# A nanobody against a DUF2267 domain-containing protein

The target is a DUF2267 domain-containing protein from Actinomycetes.

Target sequence: MDYPTFLAAVRERGHYDRAEAERVTTAVVGTLGDRLAPGTAGNLADQLPAELSETLNDARALPRDWGVREFVHHVAETTGDDERTAEAHTRTVLSVLAQQIGGGELDKTLSQLPSGYADLFGVAELR

Starting nanobody, numbered sequentially along the chain: EVQLVESGGGLVQPGGSLRLSCAASGRTSNIFATAWYRQAPGKGRELVAGITRRGITFYADSVKGRFTISRDNAKNTLYLQMNSLRPEDTAVYYCVARAIVRSSSGGGALIIRTYWGQGTLVTVSS

The two are predicted to dock like this:
Amino acid sequence: MDYPTFLAAVRERGHYDRAEAERVTTAVVGTLGDRLAPGTAGNLADQLPAELSETLNDARALPRDWGVREFVHHVAETTGDDERTAEAHTRTVLSVLAQQIGGGELDKTLSQLPSGYADLFGVAELR
Amino acid sequence: EVQLVESGGGLVQPGGSLRLSCAASGRTSNIFATAWYRQAPGKGRELVAGITRRGITFYADSVKGRFTISRDNAKNTLYLQMNSLRPEDTAVYYCVARAIVRSSSGGGALIIRTYWGQGTLVTVSS
Repeated sequence: MDYPTFLAAVRERGHYDRAEAERVTTAVVGTLGDRLAPGTAGNLADQLPAELSETLNDARALPRDWGVREFVHHVAETTGDDERTAEAHTRTVLSVLAQQIGGGELDKTLSQLPSGYADLFGVAELR
Repeated sequence: EVQLVESGGGLVQPGGSLRLSCAASGRTSNIFATAWYRQAPGKGRELVAGITRRGITFYADSVKGRFTISRDNAKNTLYLQMNSLRPEDTAVYYCVARAIVRSSSGGGALIIRTYWGQGTLVTVSS
């Protein structure tokens, strides 16, 4: 899937305009890159548009051992939104991402995360 | 672009204190997180402390309780107060900033970019 198509899915699911979809997508994908081990982030990035893979593979400046609450907090810090809004951003972007990558890669990614992350990716809604 | 310049490193005895400074210049309005990393001889770079736009701080376990990160937004300056210094704190300390920017390639997509200073040496030795 190319980047414009990815953003269109985020816009539709989150009811964003284009500028907000870009900002939100970049913040969530960047936070995910900070949370994941570099090898896992790299494998995930190979299945994403090049524009997102640069952000996902960027150097990490923050501690990584985050549960769901800390993850959402970092999204909020990146976007400047409150935490409730940042959680909605997180769920929107991660759900689109989960629909775009192969099930095997999604499973590998989730295996390295606490169990609460599956809910953020919307795994129960995947068919 | 963002430029970062560290200062305040030097030689100090065990148990001593130093305060590091990092002056940021350029397009600093897009920075959402700043941090200090360090690299000891023969080792990789490791996170020491970070601070977010809203002031939430994070510390490596090895420095927690001894080091304090802070910033002065009016001066675009990041600080690291280092107390109770130990020989294992000897390293080059790097200032780091993360920002959301438009890529100059690939149609100008938003990306996250990490900027590094050139480092300042801290030596803790008797």

Nothing here was measured at the bench; the structures and all effects on binding are computed predictions.

## CDR3 and its neighbouring loops

Round 1, R53Q/I112H, is predicted to impair binding severely. In the baseline, the best design so far, binder R53 hydrogen-bonds to the backbone of target E77, while binder I112 rests against target T26 and T55 and bonds to T55 through its backbone. The variant cannot be placed reliably. Histidine may fit poorly against the threonines, but either change could be responsible.

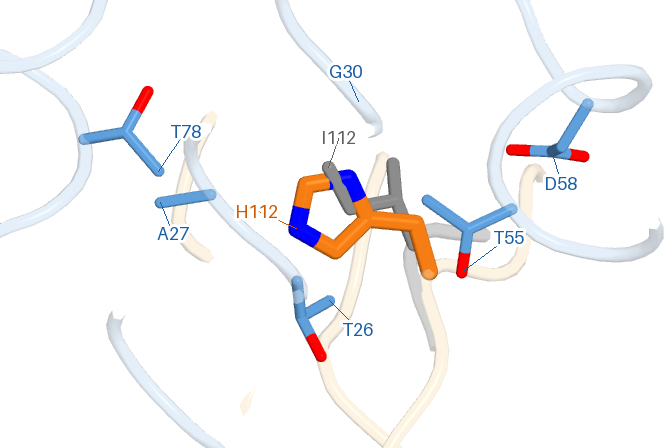
I112H is shown with the old side chain gray, the new one orange, and target residues including T26 and T55 blue. Throughout, dashed lines are the polar contacts of just the one model drawn; only those that persist from model to model count as bonds in the text.

With T34M in round 2, predicted binding is essentially unchanged. Neither threonine nor methionine at this CDR1 position keeps hold of the target, and the baseline stays.

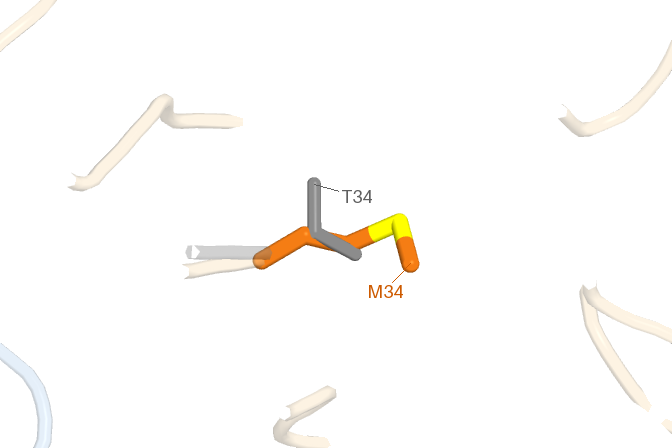
T34M is shown, with no target residue near enough to draw.

Round 3, R54I/R98Q, is expected to hurt badly. Binder R54 forms a salt bridge with target E77 and hydrogen-bonds to the backbone of G80 and D81, while binder R98 pairs with target D34 and D58. Without these arginines no dependable pose emerges, plausibly because both acidic patches lose a positive partner at once.

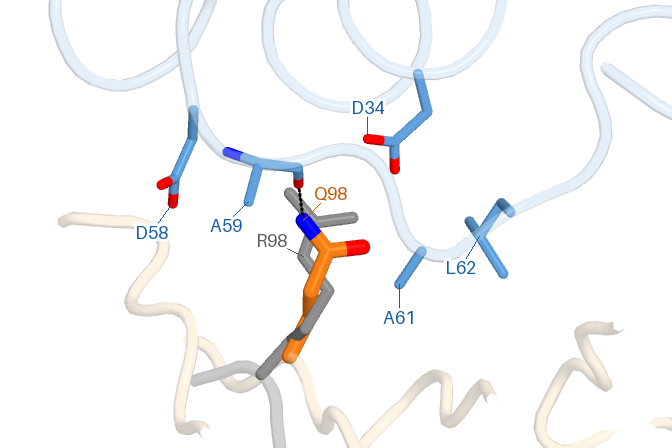
R98Q is shown near target D34 and D58.

The milder R98K/I112V of round 4 leaves predicted binding about level and is not kept. Lysine retains the salt bridge to target D34 but not D58, and valine reproduces isoleucine's contacts with target T26 and T55. Some packing against target L62 and E77 also disappears. Preserving charge at 98 and a branched hydrocarbon at 112 seems sufficient.

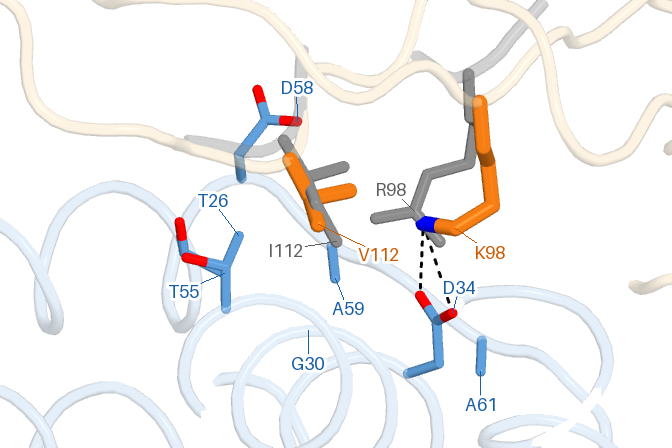
R98K and I112V are shown with target T26, D34, T55 and D58.

## CDR1, CDR2 and the target helix ending at T78

In round 5, N30G makes no real difference to predicted binding and is set aside. Neither residue engages the target steadily. Binder L47 and A109 lose their packing against target L62 and Y3, respectively, so those contacts look dispensable.

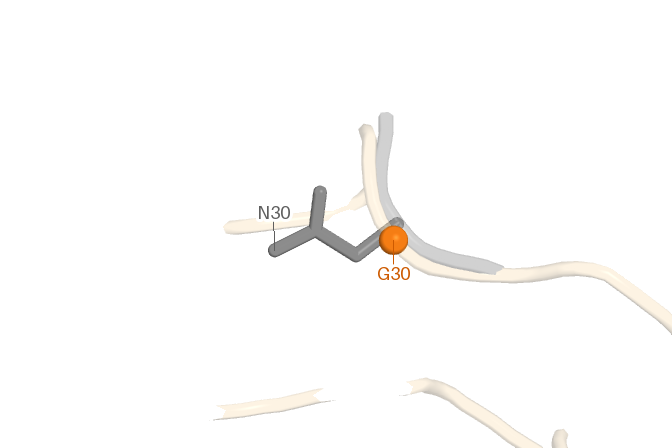
N30G is shown, with no target residue within drawing distance.

R54K/F58I, in round 6, is predicted to diminish binding. Lysine still reaches target G80 but gives up arginine's contacts with E77 and D81, and isoleucine loses phenylalanine's glancing touch on target L62. The links from binder R53 to target E77 and binder R98 to target D58 go too. Arginine's broad guanidinium group may support a network that lysine cannot, although F58I could share the blame.

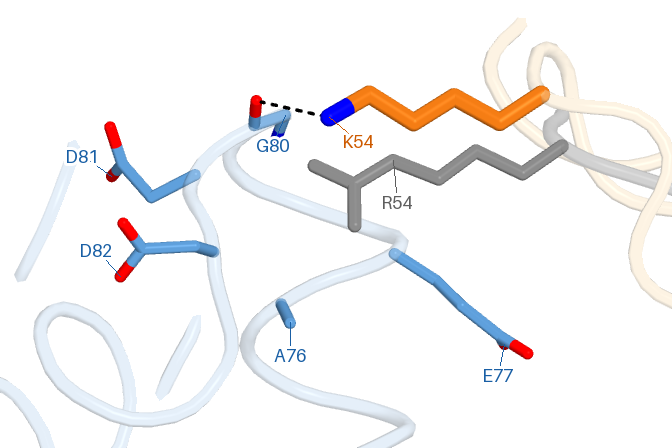
R54K is shown beside target E77, G80 and D81.

Round 7 makes the single change F32Y, and predicted binding is reduced. Both rings lie against target T78, but binder R98 loses target D58 and binder I112 loses its backbone bond to target T55. The added hydroxyl perhaps disturbs how CDR3 sits; the local contact alone does not explain the cost.

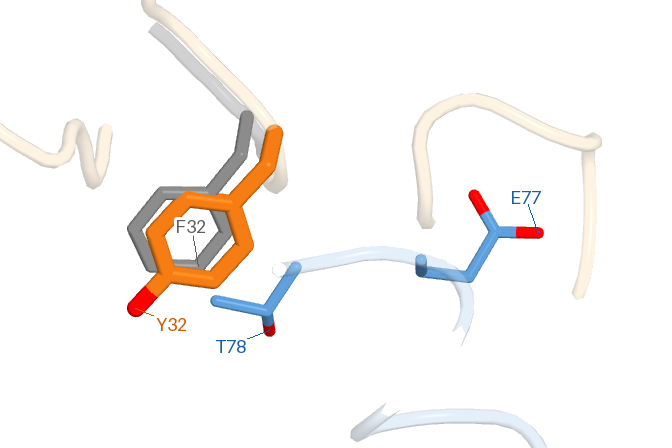
F32Y is shown next to target E77 and T78.

Round 8, R53V/R102Y, is predicted to impair binding. Binder R53's hydrogen bond to target E77 and binder R102's salt bridge to target E22 vanish, and neither replacement finds a lasting partner. The nanobody shifts, gaining packing on target E77 and H73 through other residues while its T52 loses the hydrogen bond to E77. The new packing apparently does not repay the lost polar contacts.

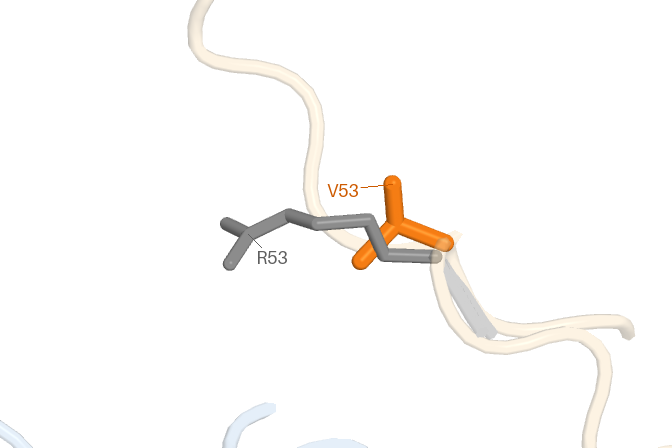
R53V is shown with the old binder overlaid on the new pose and no target residue close enough to draw.

Predicted binding is sharply reduced by F58Y/R102P in round 9. In the baseline, binder F58 only grazes target L62 and binder R102 pairs with target E22; the variant has no trustworthy pose. Proline removes the charge and restricts the CDR3 backbone, making it the likelier cause, though it is not tested alone.

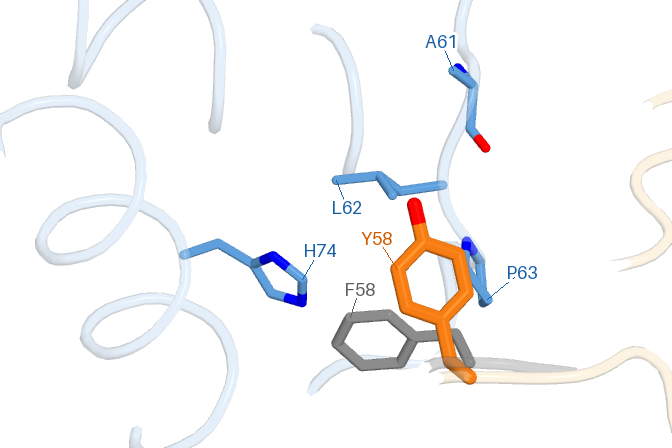
F58Y is shown near target L62 and P63, with the variant overlaid on the earlier design's pose.

## CDR3 along target T26, D34 and D58

Round 10, R98N/I112N, is predicted to diminish binding greatly, and its placement is uncertain. Asparagine lacks the charge that binder R98 offers target D34 and D58, and is a polar substitute for the hydrocarbon that binder I112 lays against target T26 and T55. Since lysine and valine are tolerated at these same positions, at least one of those properties probably matters.

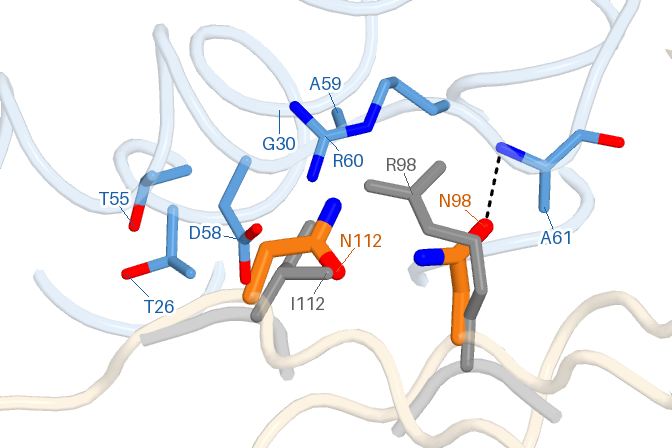
R98N and I112N are shown with target T26, T55 and D58.

I56R/R98Y, in round 11, is expected to hurt. Where binder I56 just brushes target H73 and E77, arginine leans on H73 and forms a salt bridge with target E70. Tyrosine at 98 trades the salt bridges to target D34 and D58 for packing against R60, and binder I112 and R113 let go of target T55 and E54. The losses along CDR3 seem to outweigh the new CDR2 contacts.

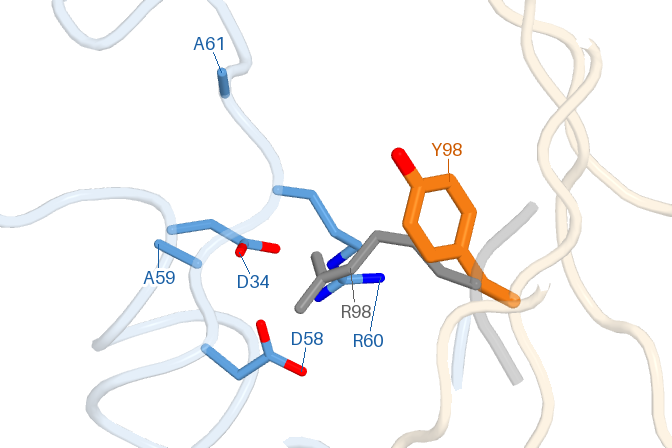
R98Y is shown among target D34, D58 and R60.

In round 12, L110I/T114R is predicted to impair binding heavily. Binder L110 nestles against target E22, R23 and T26, and binder T114 hydrogen-bonds to target D58. The variant yields no convincing complex. Branching nearer the backbone at 110 or extra bulk at 114 may spoil the fit, even with an aspartate nearby to attract arginine. The starting design is still the baseline.

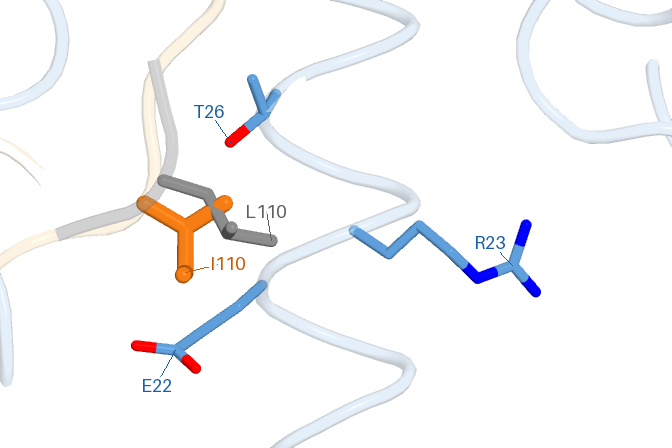
L110I is shown against target E22, R23 and T26.

## Around target H73, H74 and E54

Round 13, A33L/R98K, is predicted to improve binding and becomes the baseline. Leucine reaches target H74, where alanine has no stable contact. Lysine again holds target D34 without D58, and binder L110 loses its packing on target T26. The leucine is a plausible source of the gain, but neither change is tested alone.

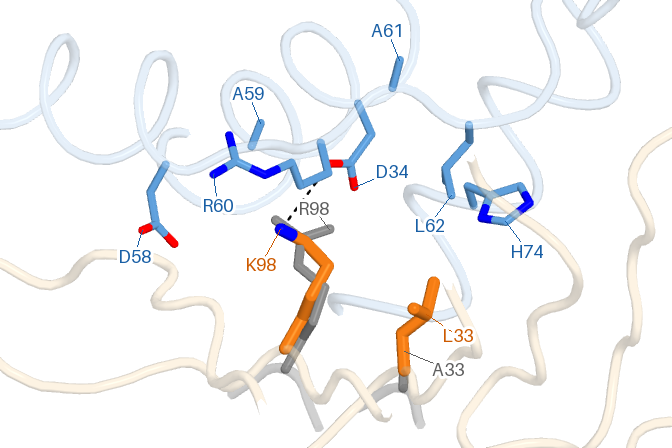
A33L and R98K are shown with target D34, D58 and H74.

Round 14 tries I56R by itself, and predicted binding is about the same, so it is not kept. Isoleucine sits against target H73 in this baseline, whereas arginine only skims H73 and E77, without the earlier bridge to E70. This points to R98Y as the liability in round 11, with the caveat that the baselines differ.

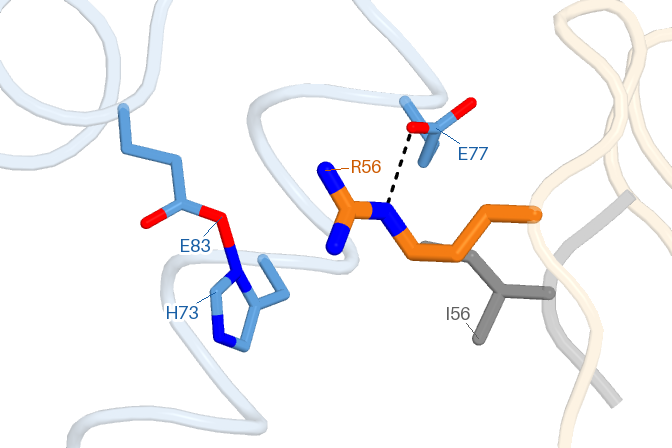
I56R is shown near target H73, E77 and E83.

With I100L/G106S in round 15, predicted binding is improved, and both changes carry forward. Leucine turns a marginal touch on target T78 into proper packing, and serine hydrogen-bonds to target E54, which glycine does not engage. Either or both may help, enough to tolerate binder D61 coming close to the like-charged target D65.

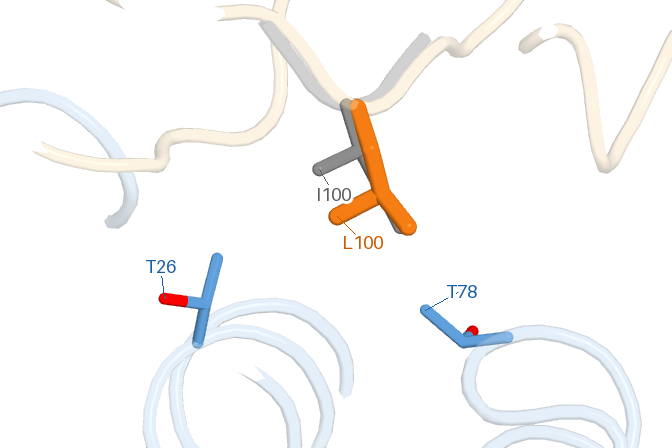
I100L is shown with target T26 and T78.

Round 16, I56S, is predicted to boost binding and is kept. Isoleucine now makes only faint contact with target E77, while serine hydrogen-bonds to target H73 and fits against both H73 and E77. Binder R54 also gains a bond to the backbone of target A76. A small polar residue seems to suit this spot better than isoleucine or the long arginine.

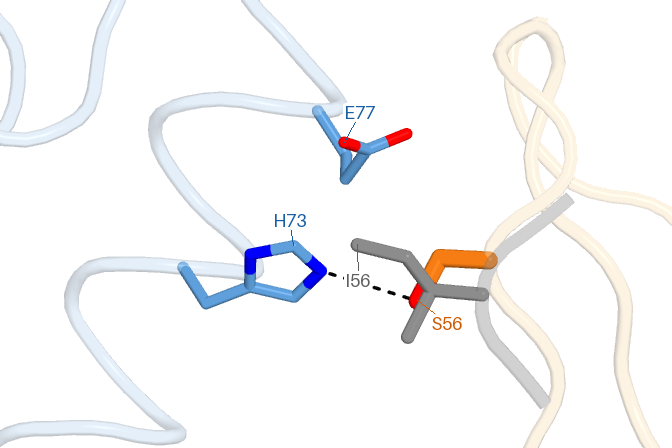
I56S is shown beside target H73 and E77.

## The whole interface

The best design carries A33L/I56S/R98K/I100L/G106S, and its predicted binding is greatly improved over the start, with a confidently modelled interface.

Final sequence: EVQLVESGGGLVQPGGSLRLSCAASGRTSNIFLTAWYRQAPGKGRELVAGITRRGSTFYADSVKGRFTISRDNAKNTLYLQMNSLRPEDTAVYYCVAKALVRSSSSGGALIIRTYWGQGTLVTVSS

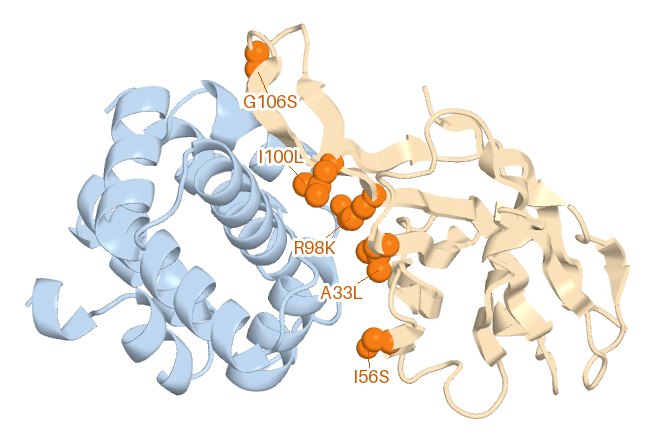
The final complex is shown with the target pale blue, the binder pale orange and the changed side chains as orange spheres.

The predictions favor a binder that meets this target's acidic residues with positive charges and hydroxyl groups. In CDR2, that means T52 and R54 around target E77, and a small hydrogen-bonding residue at 56 facing target H73, the only gain traced to a single change. In CDR3, it means lysine or arginine at 98 for target D34, R102 for target E22, T114 for target D58, and R113 with serines 103, 105 and 106 for target E54.

They also favor closely fitted nonpolar side chains: binder F32 against target T78, L110 against target E22, R23 and T26, and isoleucine or valine at 112 against target T26 and T55. Leucines at 33 and 100 accompany predicted gains, though their packing is not among the final model's steady contacts.

The predictions argue against tyrosine at 32 and, less certainly because those changes come in pairs, against replacing binder R54, removing the charge at 98 or 102, putting polar residues at 112, or reshaping 110 and 114.